Engineer: The target is a methyltransferase domain protein from Bacteriovorax sp. DB6_IX, possibly just one domain of it, and the binder is a nanobody. Numbering runs sequentially along each chain, with no antibody scheme.

The target sequence is MDQRFDIFVDSHLLHCLGSLKSVQEYLLKLKSVARPGARIIIETMVISKGLLKSDSMCRDDGYIIKDLLGVGRRIIFDGRFIENLVLKLGFRIDYLNFPVGAKFVLDGKRVESLESDPDVIQLILRIP

The starting nanobody is EVQLVESGGGLVQPGGSLRLSCAASGSDFIFLVEAWYRQAPGKGRELVAGIRYNGRTNYADSVKGRFTISRDNAKNTLYLQMNSLRPEDTAVYYCAFGFSGSFKPGDADYWGQGTLVTVSS

Folding the sequences together gives this model.
Amino acid sequence: MDQRFDIFVDSHLLHCLGSLKSVQEYLLKLKSVARPGARIIIETMVISKGLLKSDSMCRDDGYIIKDLLGVGRRIIFDGRFIENLVLKLGFRIDYLNFPVGAKFVLDGKRVESLESDPDVIQLILRIP
Amino acid sequence: EVQLVESGGGLVQPGGSLRLSCAASGSDFIFLVEAWYRQAPGKGRELVAGIRYNGRTNYADSVKGRFTISRDNAKNTLYLQMNSLRPEDTAVYYCAFGFSGSFKPGDADYWGQGTLVTVSS
Repeated sequence: MDQRFDIFVDSHLLHCLGSLKSVQEYLLKLKSVARPGARIIIETMVISKGLLKSDSMCRDDGYIIKDLLGVGRRIIFDGRFIENLVLKLGFRIDYLNFPVGAKFVLDGKRVESLESDPDVIQLILRIP
Repeated sequence: EVQLVESGGGLVQPGGSLRLSCAASGSDFIFLVEAWYRQAPGKGRELVAGIRYNGRTNYADSVKGRFTISRDNAKNTLYLQMNSLRPEDTAVYYCAFGFSGSFKPGDADYWGQGTLVTVSS
């Protein structure tokens, strides 16, 4: 019996990885150590309508990077981009949701969310 | 390890055609940009043609209408079809792939070794 895993929980790690390369390395590593049919539960940041891009290291086509004073670097995906990314990396999507009103607070010193904070995507991925 | 290998260069007469290939191996990465650059002797590398993750293309003005960039995802290969070649197209051609959306040469993450194209009478 192998020692591979059936379930992974990404408790907000994905957006902390700081680059598209690192995100892909992480996801492909999970795939390599998981059993066929394993699930990956992800909650991460997505671009919101109010998100300010003027003080970020913007990238064309699919994500931005924000350096957050007191918190660190975050990668924030366009919602359609991350959906397409996981499919192209060979995952299946069992669940996808953008919870209404849910936000990630970007400023480590405040509690209340702003319209300018990122929205949330929730994903359950399956390894075929 | 990502490796990019160009092929298809050579000597061709003015008005001729060549098709360059860039075979990618060593990773299942998704890149935001894949592009061809060229470098003539004594000059810097310049963008010839690029293709974005969403399929949009960008061409240098000097090659528009003569060159076509394309990608075969099944073969993981980037192509540059070069028609109506001119002596000023003579250069070493490089493919490059990047995780950023920038076509600046300094922002590319991986480069091939280059293939020489010579257009001469």

What is the site like?

Analyst: It is mostly helical. The target presents hydrophobic Leu20, Leu28, Tyr63, Phe81 and Leu85, polar Lys21, Gln24, Glu25 and Lys88, and an acidic pair, Asp60 and Asp61. The binder starts with Phe29, Ile30 and Leu32 of CDR1, Arg52 and Tyr53 of CDR2, and Phe99 of CDR3 against this surface. All structures and outcomes here come from computation, not from laboratory measurement.

Engineer: The first candidate combines F29S and L32D in CDR1 with S100D in CDR3. How does it fare?

Analyst: It is a large predicted loss. The binder's Phe29 rests against target Gln24 and Glu25, and its Leu32 sits among target Leu20, Asp61, Tyr63 and Phe81, while its Ser100 only grazes Tyr63. The candidate has no reliable placement. Losing hydrophobic surface and adding acid near Asp61 could both hurt, but the edits cannot be separated.

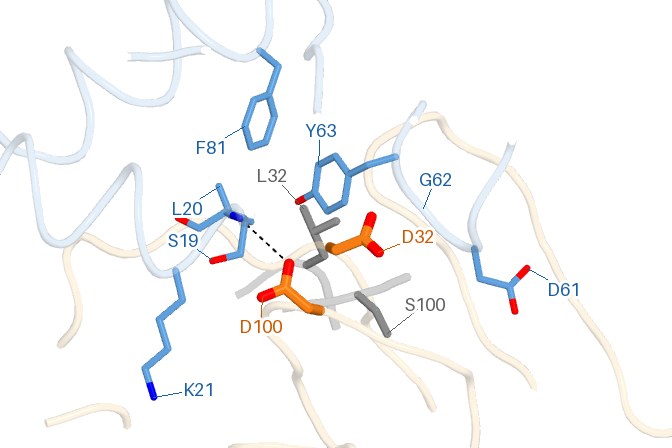
L32D and S100D near target Leu20, Asp61, Tyr63 and Phe81, with old side chains gray, new ones orange and target residues blue. Here and below, any dashes link polar atoms that lie close in one sampled model; the discussion ignores those that don't recur across predictions.

Engineer: What about G101Y in CDR3?

Analyst: Predicted affinity holds steady. The binder's Gly101 has no lasting contact, and tyrosine leans against target Asp61. That extra touch apparently adds little, so the starting design remains the running best.

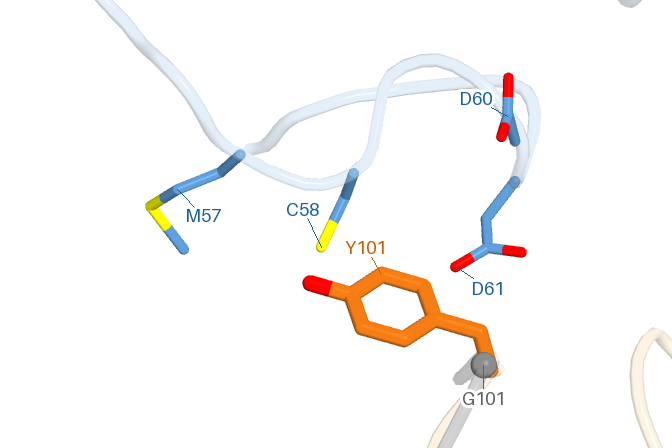
G101Y near target Cys58, Asp60 and Asp61.

Engineer: And D28S in CDR1?

Analyst: Predicted binding is essentially unchanged, and the edit is not kept. The binder's Asp28 brushes target Leu28 and Leu89, and serine brushes target Gln24 and Leu89. Both are marginal to the interface.

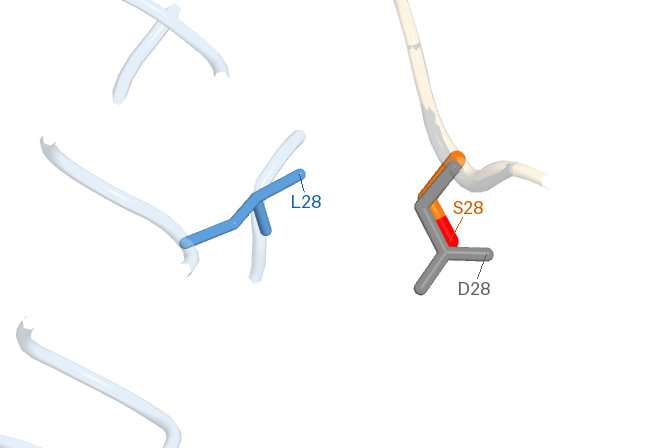
D28S beside target Leu28.

Engineer: What does L32R do?

Analyst: It is predicted to destabilize the complex severely. The binder's Leu32 contacts give way to no dependable pose at all. Arginine might seem a partner for target Asp61, but Leu20, Tyr63 and Phe81 line the same pocket, and a long, charged side chain probably fits poorly among them.

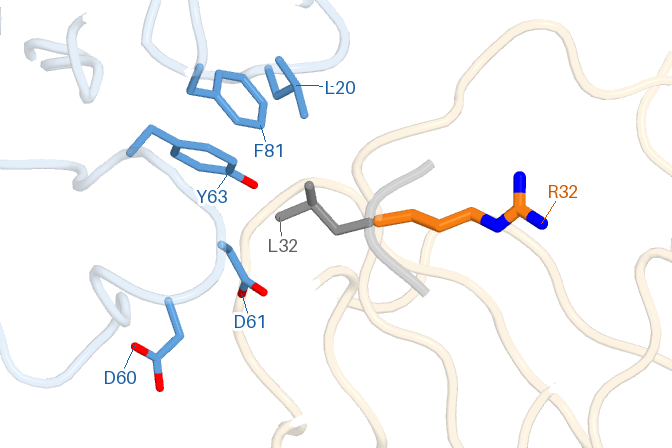
L32R among target Leu20, Asp61, Tyr63 and Phe81.

Engineer: How about Y53D in CDR2, with F99H and S100W in CDR3?

Analyst: Predicted affinity falls sharply, and the docking becomes uncertain. In the running best, binder Tyr53 lies against target Phe81, and binder Phe99 covers target Leu20 and Lys21 while its backbone hydrogen-bonds to Tyr63. Making both more polar may spoil that fit, though crowding from tryptophan at the lightly engaged binder position 100 could also contribute.

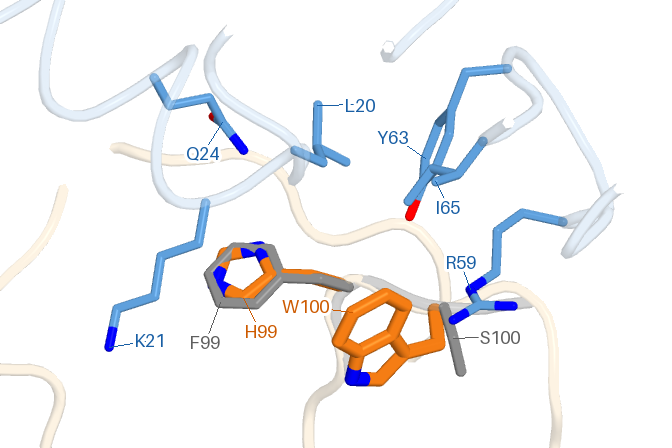
F99H and S100W, laid onto the earlier design's pose, near target Leu20, Lys21 and Tyr63.

Engineer: What comes of R52K and R56Y, both in CDR2?

Analyst: They give a predicted gain, and this becomes the running best. The binder's Arg52 salt bridge to target Asp61 is replaced by a lysine that only skims Asp60 and Asp61. Neither residue at binder position 56 makes steady contact, and binder Asp28 settles against target Leu28. These contacts do not readily explain the gain.

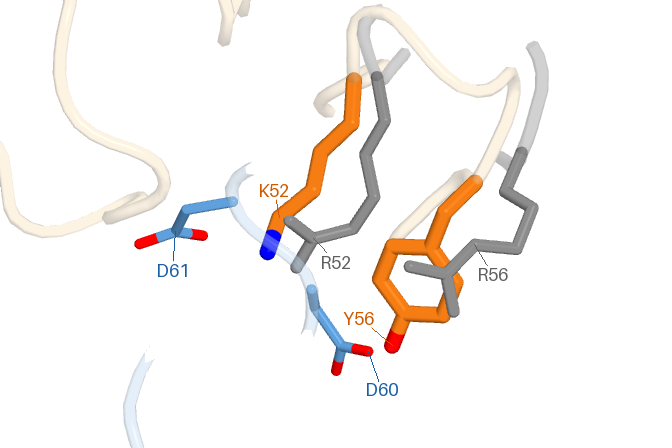
R52K and R56Y near target Asp60 and Asp61.

Engineer: On that background, what about F29L, L32M and Y53H?

Analyst: Together they are predicted to diminish binding greatly, leaving no convincing pose. Before the edits, binder Phe29 spans target Gln24, Glu25 and Leu28, binder Leu32 fills its pocket, and binder Tyr53 meets target Phe81 and Lys88. The substitutions look mild, so shape may matter as well as hydrophobicity, but no single edit can be blamed.

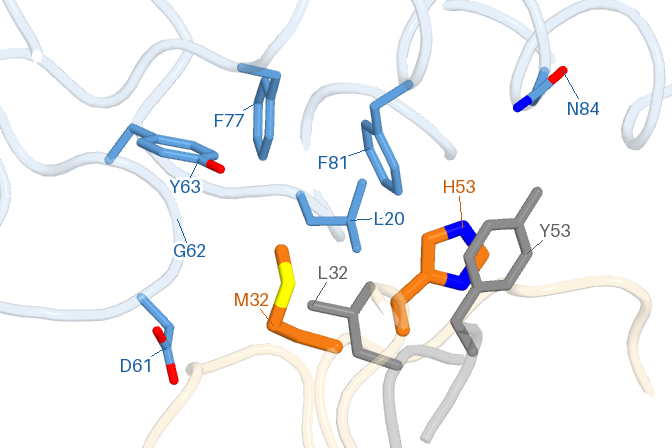
L32M and Y53H near target Leu20, Asp61, Tyr63 and Phe81.

Engineer: And I30M in CDR1?

Analyst: This edit is predicted to stabilize the complex and joins the running best. Binder Met30 keeps the backbone hydrogen bond to target Gln24 and the contacts with Leu85 and Lys88, but trades Leu89 for Phe81. Binder Phe29 also picks up target Lys21. The longer, unbranched side chain probably reaches the aromatic ring more easily than isoleucine does.

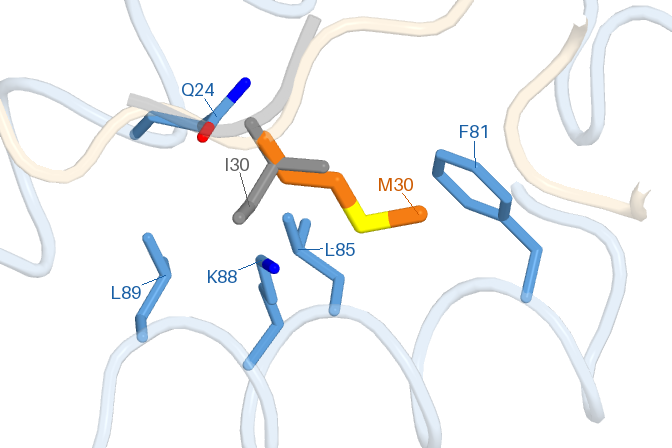
I30M among target Gln24, Phe81, Leu85, Lys88 and Leu89.

Engineer: What happens with Y56R?

Analyst: There is no real predicted change, so tyrosine stays. Binder Tyr56 has no regular partner, whereas arginine lies against target Asp60 and forms a salt bridge. An exposed ion pair may barely repay the cost of displacing water. This also hints that R52K matters more than R56Y in their joint gain.

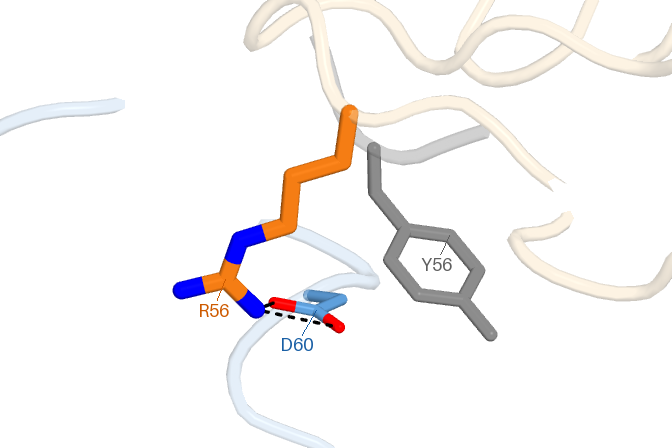
Y56R beside target Asp60.

Engineer: Suppose M30I and K52R come together with K104R in CDR3?

Analyst: The result is a predicted loss. Binder Ile30 gives up target Phe81, although binder Arg52 regains the salt bridge to target Asp61 and binder Tyr53 reaches target Lys88. Binder position 104 stays clear of the target with either residue. Undoing two earlier edits is the likely cause, and the restored bridge does not make up for it.

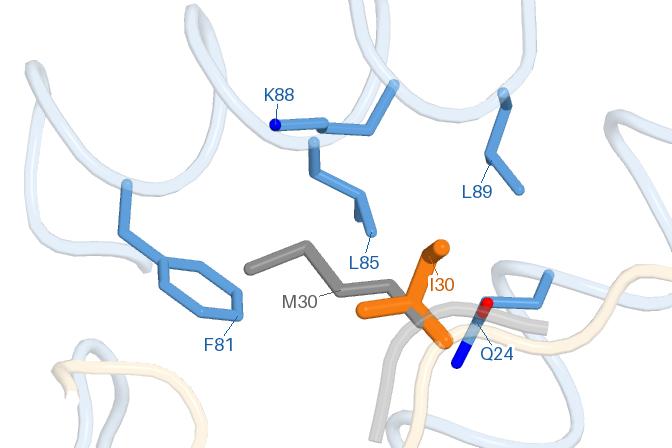
M30I near target Gln24, Phe81, Leu85 and Lys88.

Engineer: How do L32I, Y53W and Y56R fare as a set?

Analyst: Predicted affinity rises, and all three carry forward. Binder Ile32 keeps the same pocket partners as leucine. Where tyrosine meets only target Phe81, binder Trp53 adds Gly62, Arg80 and a hydrogen bond to the Asp60 backbone. Binder Arg56 again pairs with target Asp60. Nearby, binder Asn54 hydrogen-bonds to target Asp60, binder Lys52 bridges to target Asp61, and binder Met30 reaches target Asn84.

Tryptophan offers both a broad ring and a hydrogen-bond donor, which suits this mixed surface. Y56R alone is neutral, but the shares of the three edits here remain unresolved.

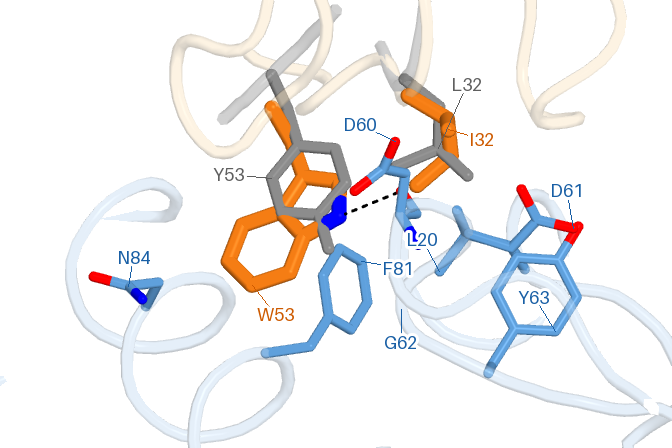
L32I and Y53W near target Leu20, Asp60, Gly62, Tyr63 and Phe81.

Engineer: What about D28L in CDR1, with F99P and Y110I in CDR3?

Analyst: This candidate is predicted to diminish binding. Binder Pro99 retains the backbone hydrogen bond to target Tyr63 but loses phenylalanine's contacts with Leu20 and Lys21. Binder position 28 remains peripheral, and position 110 loses its faint touch on target Lys21. Binder Asn54 nestles closer to target Asp60, but the missing ring plausibly outweighs that.

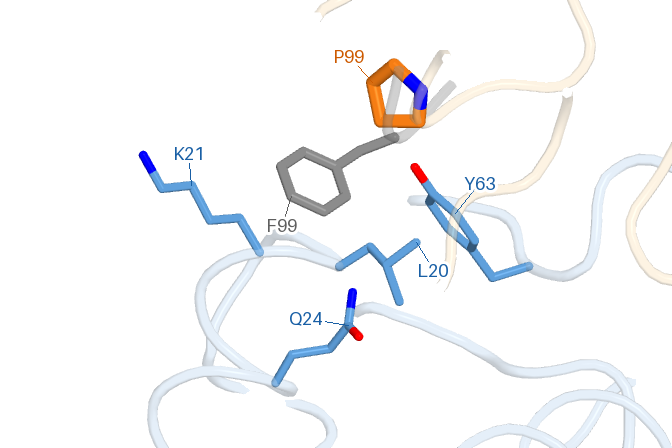
F99P near target Leu20, Lys21 and Tyr63.

Engineer: And D28E alone?

Analyst: The predicted effect is negligible, and the edit is dropped. The binder's Asp28 only skims target Leu28, Lys88 and Leu89, while the longer glutamate forms a salt bridge with target Lys31. At this rim, water probably competes well for both charges.

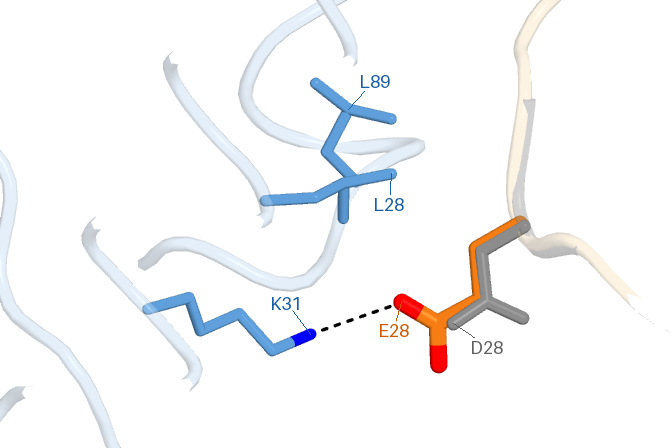
D28E near target Leu28, Lys31 and Leu89.

Engineer: What does Y110D do?

Analyst: Predicted affinity stays level, leaving the running best as it is. Binder Tyr110 just grazes target Lys21, and aspartate makes no lasting contact. The shorter side chain may simply be out of reach of the lysine.

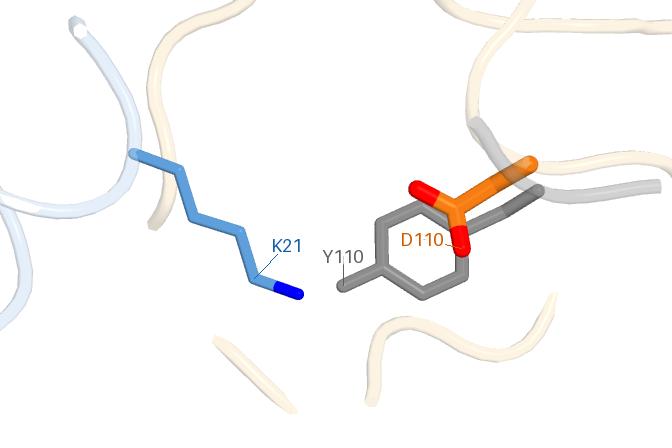
Y110D near target Lys21.

Engineer: How about F29Y, F99S and G101S?

Analyst: They are predicted to destabilize the complex. Binder Tyr29 hydrogen-bonds to target Glu25 but loses Lys21. Binder Ser99 keeps the backbone bond to target Tyr63 but no longer covers Leu20 or Lys21. Binder Ser101 hydrogen-bonds to target Asp61, which glycine hardly touches, while binder Lys52 loses its bridge there. The new polar bonds apparently cannot repay the lost contacts.

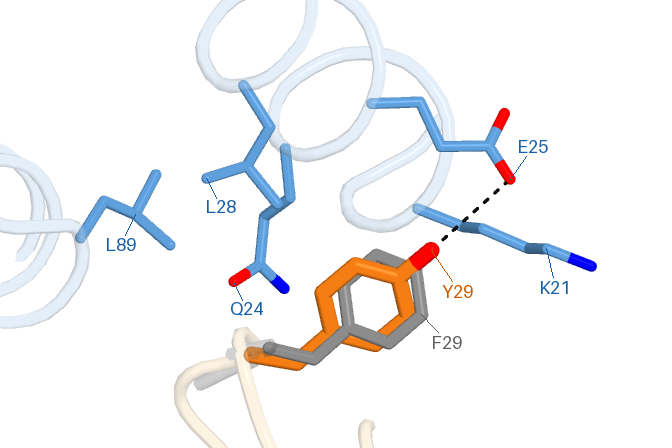
F29Y near target Lys21, Gln24, Glu25 and Leu28.

Engineer: What comes of G101N?

Analyst: It is predicted to boost binding and enters the running best. Unlike glycine, binder Asn101 rests against target Asp60 and Asp61 and hydrogen-bonds to Asp61. Binder Lys52 pairs with target Asp60 instead of Asp61, and the binder's framework Asn76 gains a hydrogen bond to target Lys88. A compact amide seems to suit the acidic pair, whereas tyrosine, on the starting background, makes contact without a hydrogen bond.

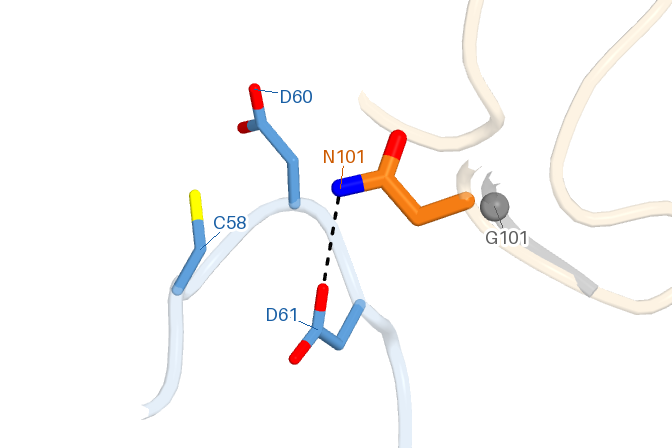
G101N near target Cys58, Asp60 and Asp61.

Engineer: And M30S with F99I and N101H?

Analyst: That brings a large predicted loss. Binder Ser30 keeps its backbone bond but loses target Asn84 and Lys88, while binder Ile99 retains phenylalanine's partners. Binder His101 leaves target Asp60 and hydrogen-bonds to the backbones of Asp61 and Tyr63. The binder's Phe29, Lys52 and Asn76 lose their links to target Glu25, Asp60 and Lys88, respectively, despite new touches from binder Asp28 and Trp53. Shrinking methionine is a plausible cause, though it is not isolated.

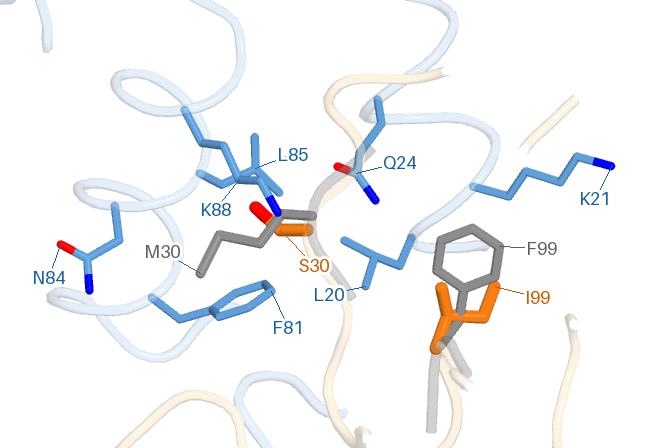
M30S and F99I near target Leu20, Lys21, Phe81, Leu85 and Lys88.

Engineer: Which design comes out best overall?

Analyst: The one carrying I30M, L32I, R52K, Y53W and G101N, with binder position 56 back at its original arginine. It shows a large predicted gain over the start, and its modelled interface is confident.

Its sequence is EVQLVESGGGLVQPGGSLRLSCAASGSDFMFIVEAWYRQAPGKGRELVAGIKWNGRTNYADSVKGRFTISRDNAKNTLYLQMNSLRPEDTAVYYCAFGFSNSFKPGDADYWGQGTLVTVSS

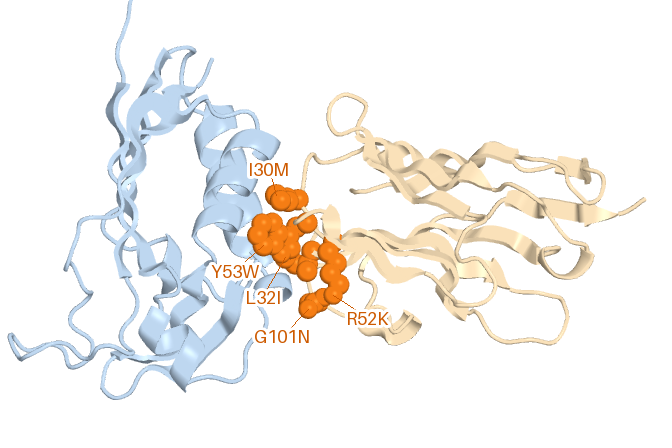
The whole final complex, with the target pale blue, the binder pale orange and the side chains that differ from the start as orange spheres.

Engineer: So what does this target want from a binder?

Analyst: The predictions favor a well-fitted hydrophobic core. In CDR1, that means Phe29 along the target's Lys21 to Leu28 helix, Met30 reaching target Phe81 and Leu85, and isoleucine or leucine at binder position 32 between target Leu20, Tyr63 and Phe81. Binder Trp53 covers target Arg80 and Phe81, and binder Phe99 covers target Leu20 and Lys21. Backbone hydrogen bonds from binder positions 30 and 99 anchor this core to target Gln24 and Tyr63.

Around target Asp60 and Asp61, the predictions favor donors and positive charge: binder Lys52, Asn54, Arg56 and Asn101, with only Asn101 showing a benefit as a single edit. They argue against charge at binder position 32 and, less directly because those edits come in groups, against small or polar replacements at positions 29, 30, 53 and 99. Single edits at binder positions 28 and 110 change little, and an added salt bridge alone brings no predicted gain at either place where one is tried that way.